# Editing a minibinder against an Elusimicrobiota cyclic nucleotide-binding protein

The target is a cyclic nucleotide-binding domain-containing protein from an Elusimicrobiota bacterium, and the sequence may cover just one domain.

Target sequence: MAEKPNNLNIHPKDLDWLANALKLSEALSDAPALESILTSLPAISLELWPAQKDVMREGEKGEDFYVVYKGKLSVWRRPGKIGILQSGDFFGEIGFFLKSARSATVRTETECRLFRFPAGEFSAVLKRHRMLERWVTQVACKRIERMFADAAL

Starting minibinder, 68 residues: DDEEKKALFERFIEAFKKFKKKLRKKKDDDDDDSYLSERILEELKLRQLRRFGDNEEYKEELIKVYYN

Co-folded model of the target and the binder:
Amino acid sequence: MAEKPNNLNIHPKDLDWLANALKLSEALSDAPALESILTSLPAISLELWPAQKDVMREGEKGEDFYVVYKGKLSVWRRPGKIGILQSGDFFGEIGFFLKSARSATVRTETECRLFRFPAGEFSAVLKRHRMLERWVTQVACKRIERMFADAAL
Amino acid sequence: DDEEKKALFERFIEAFKKFKKKLRKKKDDDDDDSYLSERILEELKLRQLRRFGDNEEYKEELIKVYYN
């Protein structure tokens, strides 16, 4: 069972940051579309995580999507560390897209503030916003290709 | 070098076949989000054609794996 962090209040500036981090402004140069997306995600949470905690573990079930607002995380897949995540990065996308076990352990290295999207709500956003879907899909593909290269070793 | 690139291509093809088989199993489970998995497959296909498609043998193998 994943650890249950504290939820923080989400303010308008936090949502503005989130929209930019997800590149929604490129897909939503129209202001009503940006507001529609933000208001259509009432179950988004902003979570406060202490340092040195596993947000997800390799092999666990889980389909929620995360965006790093603040802090630094490390990514681990047997046999070792494969990366770092910082503000503006997202993770959990492979389990989200494939409905599969988490492909890596993601561990906080500092105190972190993480946006969490329930899978169903993020799915609905992607169905409505082709440019965001394409961008997240491209990042996911790069990570899957890296997994294939690593696994072939 | 060419031996290294060939080995990488062959490992990718093998990994992709396993990956595609896993996605078809999920599609049989009839999830409303199954079209997202197909989008991932299409994007992976396009990326590999750009990467390996200059070699006609690799291009033909990629087409077979993605479309057959």

The site is mostly helical. It combines the target's hydrophobic Phe96, Phe97, Leu98, Cys141, Ile144 and Phe148 with its charged Lys99, Lys127, Glu133 and Glu145. The binder meets it with two helices and their connecting loop.

All structures and outcomes here are in silico predictions, not measurements. Each variant is compared with the template, the best design so far. Edited residues are always the binder's, and their contact partners are the target's.

## 1. Arg47 to Gln

Arg47, in helix 2, lies against the target's Glu145 and forms a salt bridge with it. Substituting Gln is predicted to impair binding. No reliable pose emerges, but neutral Gln cannot supply the charge pair, a likely cause.

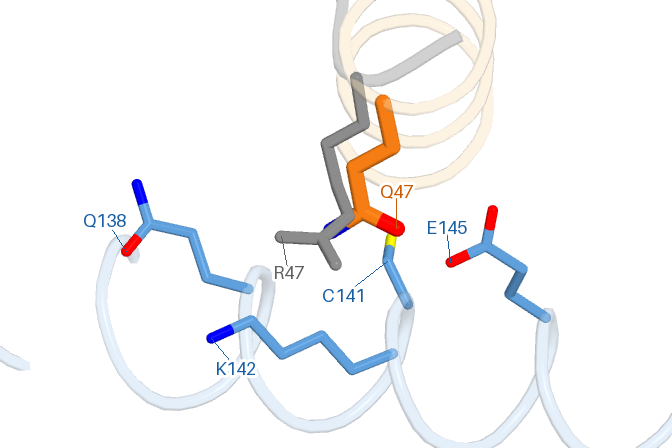
Arg47 to Gln near Gln138, Cys141, Lys142 and Glu145, with the old side chain gray, the new one orange and target residues blue. The close-ups each come from a single predicted structure, whose polar contacts are dashed; some don't hold up in repeat predictions, and the text doesn't count them.

## 2. Lys26 to Val

In helix 1, Lys26 rests against the target's Lys99. Val is predicted to be tolerated. It keeps that contact, which apparently needs no charge on the binder's side.

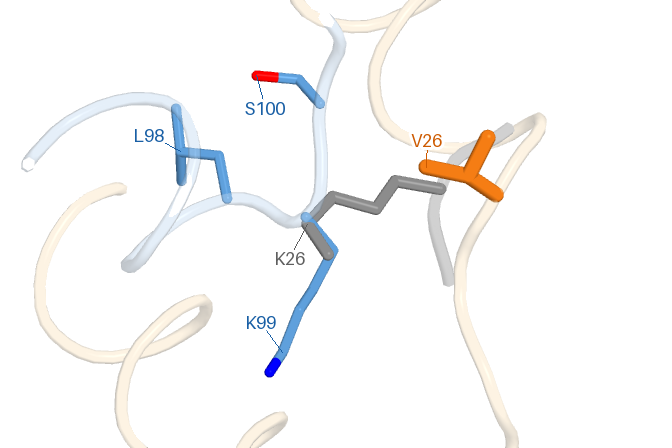
Lys26 to Val beside the target's Leu98, Lys99 and Ser100, with the old binder overlaid on the new pose.

## 3. Lys22 to Ala

Lys22 of helix 1 has no lasting contact with the target. Predicted binding is about the same with Ala. It makes no steady contact either, so there is probably little to lose here.

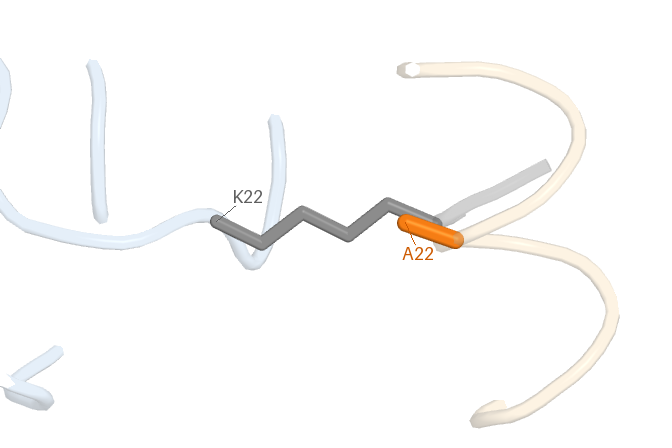
Lys22 to Ala, with the old binder overlaid and no target residue close enough to draw.

## 4. Arg47 to Ile

Ile replaces the arginine that pairs with the target's Glu145. The variant underperforms badly in silico. The model again cannot place the binder with confidence, suggesting that hydrophobic bulk is no substitute for a long, positive side chain.

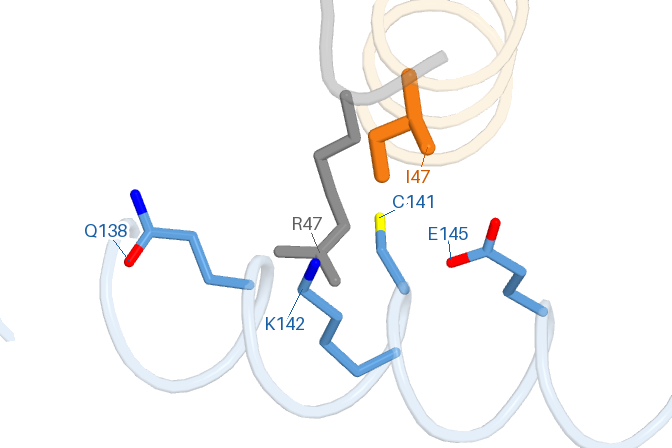
Arg47 to Ile near the target's Gln138, Cys141, Lys142 and Glu145.

## 5. Ile40 to Leu

Ile40, in helix 2, sits against the target's Phe97, Thr137 and Cys141. Leu is predicted to be advantageous and enters the template. It trades Cys141 for Leu98, while the binder's Leu36 gains the target's Ser123 and its Asp33 loses Lys99. Branching farther from the backbone may suit both the helix and this hydrophobic patch.

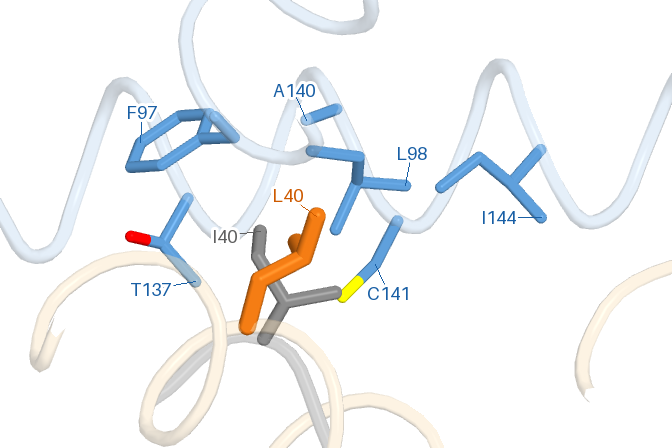
Ile40 to Leu among the target's Phe97, Leu98, Thr137, Ala140, Cys141 and Ile144.

## 6. Ala15 to Gly

The methyl group of Ala15, in helix 1, touches the target's Phe148. The Gly variant ranks higher and is carried forward. Gly only grazes the ring, and the binder's Leu41 now reaches the target's Leu98. Gly usually destabilizes helices, so perhaps the extra room lets the binder settle better.

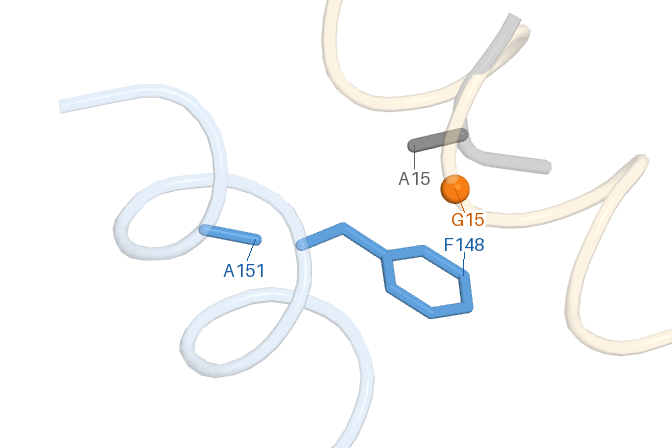
Ala15 to Gly beside the target's Phe148 and Ala151.

## 7. Leu41 to Trp

Leu41 of helix 2 contacts the target's Leu98. With Trp, predicted binding is weaker. That contact survives and the binder's Leu44 gains Glu145, so the contacts do not explain the drop. The large indole may be hard to accommodate.

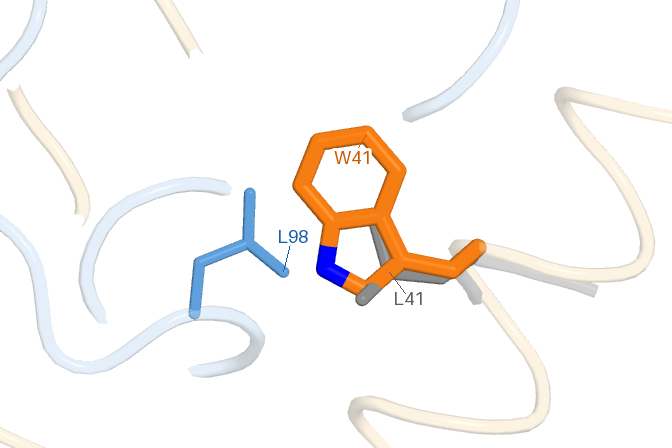
Leu41 to Trp next to the target's Leu98.

## 8. Lys22 to Arg

Lys22 still has no steady partner on the target. Arg leaves the ranking essentially unchanged. It finds no partner either, and the binder's Asp33 loses its salt bridge to Lys127 at no evident cost.

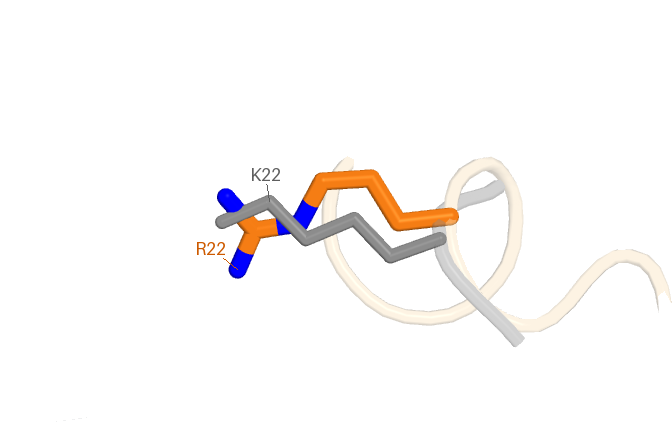
Lys22 to Arg, with no target residue near enough to draw.

## 9. Asp33 to Val

In the loop, Asp33 hydrogen-bonds to the target's Ser123 and pairs with Lys127. Val is predicted to be tolerated. It leans on Lys99 instead, while the binder's Asp32 takes over from Tyr35 against Lys127. The loop seems able to swap one set of contacts for another.

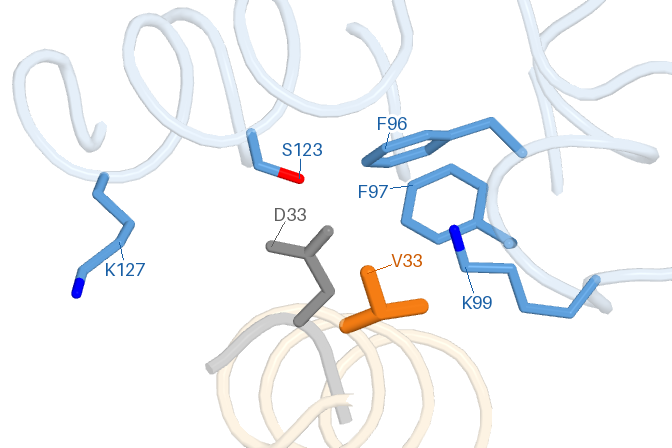
Asp33 to Val near the target's Phe96, Phe97, Lys99, Ser123 and Lys127.

## 10. Phe19 to Leu, Leu36 to Pro and Arg39 to Met

Phe19, in helix 1, touches the target's Leu98 and Phe148. In helix 2, Leu36 meets Phe96, Phe97, Ser123 and Glu133, and Arg39 pairs with Glu133 close to the like-charged Arg130. Together the edits leave predicted binding about level.

Leu19 touches Leu98 and Leu153, Pro36 keeps only the phenylalanines, and Met39 lies against Phe97 and Glu133. Relief from repulsion might offset the lost salt bridge, but the individual effects cannot be separated.

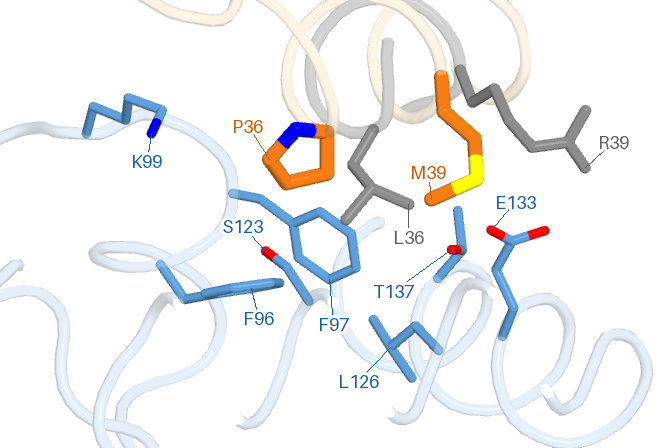
Leu36 to Pro and Arg39 to Met, with target residues including Phe96, Phe97 and Glu133.

## 11. Leu40 to Phe

Leu40 nestles against the target's Phe97, Leu98 and Thr137. Phe ranks about equally, so Leu stays. The ring also reaches Ala140, Cys141 and Ile144, but the binder's Leu36 loses Phe97 and its Glu43 loses Cys141. Gains and losses may cancel.

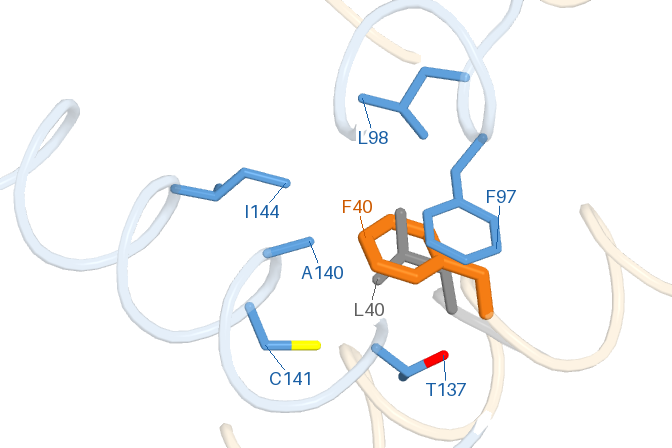
Leu40 to Phe among the target's Phe97, Leu98, Thr137, Ala140, Cys141 and Ile144.

## 12. Lys26 to Asp

In this template, Lys26 touches the target's Lys99 and forms a salt bridge with the target's Glu63. Reversing the charge is predicted to be tolerated. Asp merely brushes Lys99, which suggests the lysine's contacts contribute little.

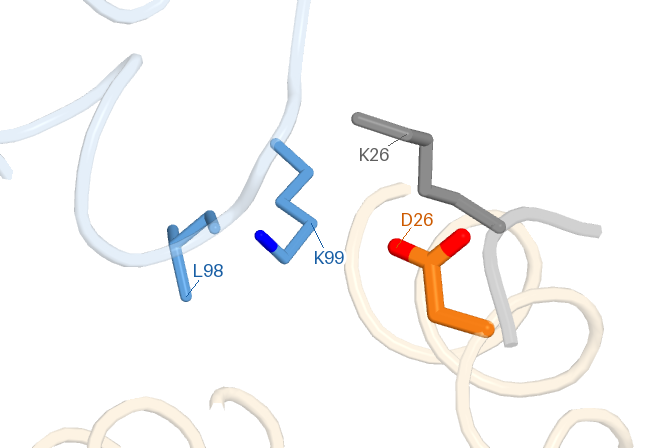
Lys26 to Asp beside the target's Leu98 and Lys99, with the old binder overlaid.

## 13. Arg47 to Gln

Arg47 now hydrogen-bonds to the target's Gln138 and touches Cys141, besides pairing with Glu145. On this template, Gln is predicted to be severely damaging. It makes only glancing contacts, and the binder's Gln48 loses its hydrogen bond to Glu145. As with the earlier replacements, the missing reach and charge are the likely reason.

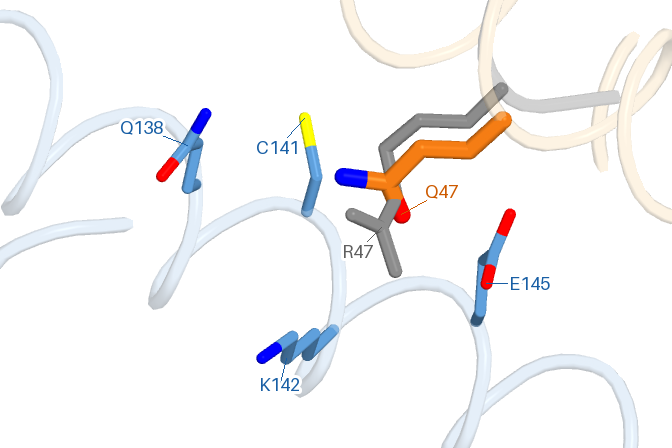
Arg47 to Gln facing the target's Gln138, Cys141, Lys142 and Glu145.

## 14. Phe19 to Val

Phe19 spans the target's Leu98 and Phe148. The Val variant outperforms the template in silico and replaces it. Val keeps both contacts, while the binder's Phe12 gains Glu145 and Ala149 and its Lys18 hydrogen-bonds to the Leu153 backbone. The binder's Tyr35, Leu36 and Ser37 lose contacts, but a smaller side chain may seat helix 1 better.

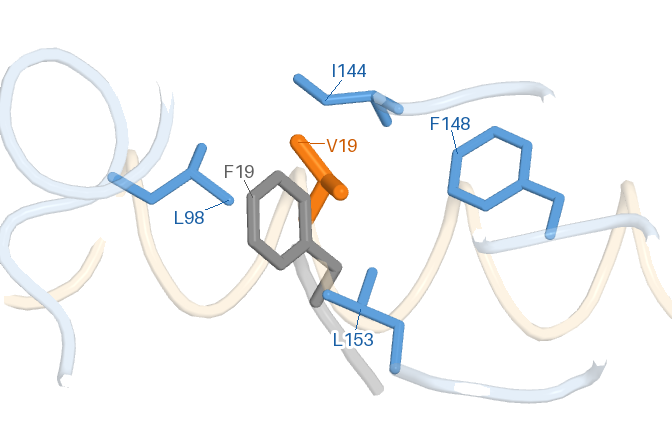
Phe19 to Val among the target's Leu98, Ile144, Phe148 and Leu153, with the old binder overlaid.

## 15. Leu23 to Val, Lys26 to Ile and Lys27 to Val

Of these helix 1 residues, Leu23 touches the target's Leu98, while neither lysine currently holds a steady contact. The combination is predicted to improve binding, and all three edits are kept.

Ile26 lies against Leu98 and Lys99, Val23 scarcely reaches Leu98, and Val27 has no lasting partner. The binder's Lys22 gains Ser100. Hydrophobic cover for Leu98 may be rearranged favorably, though no single edit can be credited.

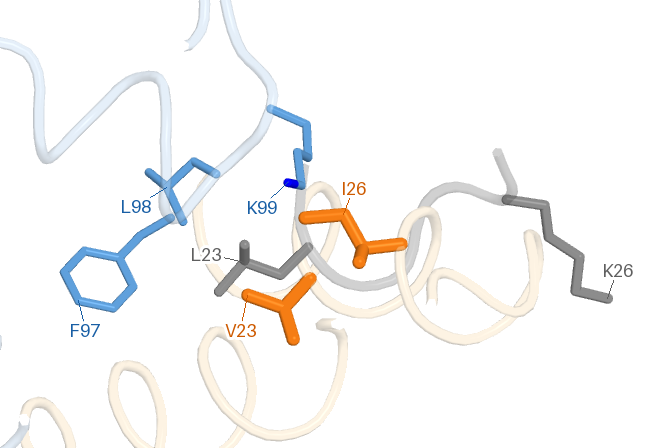
Lys26 to Ile and Leu23 to Val near the target's Phe97, Leu98 and Lys99, with the old binder overlaid.

## 16. Val19 to Ile, Val23 to Thr and Leu44 to Phe

Val19 contacts the target's Leu98 and Phe148, Val23 skims Leu98, and Leu44 in helix 2 meets Cys141 and Ile144. Predicted binding is much weaker with these edits.

Ile19 trades Leu98 for Ile144, Thr23 remains marginal, and Phe44 adds Glu145 and Phe148. The binder's Lys18, Leu40 and Glu43 lose interactions. Added bulk may disturb the fit, but the cause is not isolated.

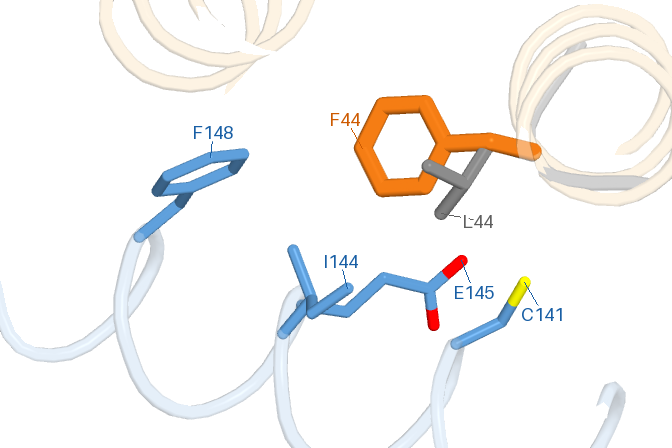
Leu44 to Phe against the target's Cys141, Ile144, Glu145 and Phe148.

## 17. Tyr35 to Glu

Early in helix 2, Tyr35 rests on the target's Lys127. Glu ranks about the same and is not kept. It forms no steady contact despite its complementary charge. The binder's Asp32 and Leu36 engage Lys127 instead, perhaps compensating.

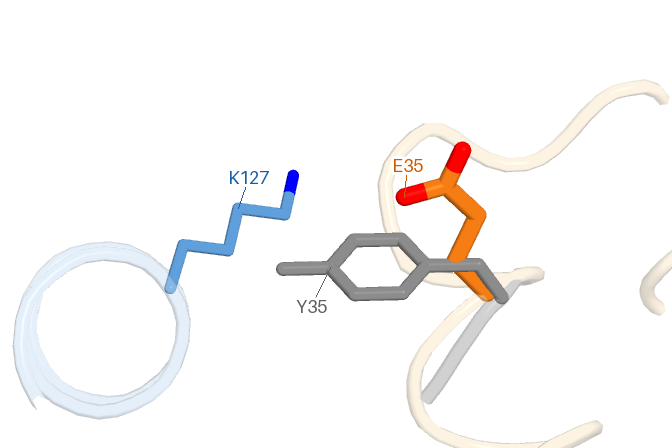
Tyr35 to Glu near the target's Lys127.

## What this target wants from a binder

The best design is variant 15, which carries Ala15 to Gly, Phe19 to Val, Leu23 to Val, Lys26 to Ile, Lys27 to Val and Ile40 to Leu. It ranks far above the start, with a confidently predicted interface.

Final sequence: DDEEKKALFERFIEGFKKVKKKVRKIVDDDDDDSYLSERLLEELKLRQLRRFGDNEEYKEELIKVYYN

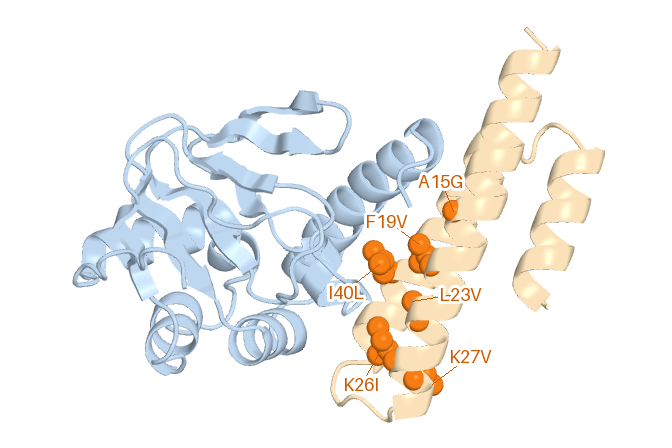
The final complex, with the target pale blue, the binder pale orange and side chains that differ from the start as orange spheres.

The predictions favor a long, positive side chain at binder position 47, where Arg links the target's Gln138 and Glu145. The binder's Arg51 also pairs with Glu145 in the final model.

They also favor well-fitted hydrophobic contacts over sheer size. On helix 2, Leu40 covers the target's Phe97, Leu98, Cys141 and Ile144, and Phe offers no advantage there. The binder's Leu36 and Leu44 flank it. On helix 1, small residues are preferred opposite the target's Phe148, with Gly at 15 and Val at 19. The untested Phe12 and Phe16 also meet that ring, and Ile26 joins the contact with Leu98.

Binder positions 22, 33 and 35 appear permissive. The predictions argue against replacing Arg47 with Gln or Ile, placing Trp at 41, or combining Ile19, Thr23 and Phe44.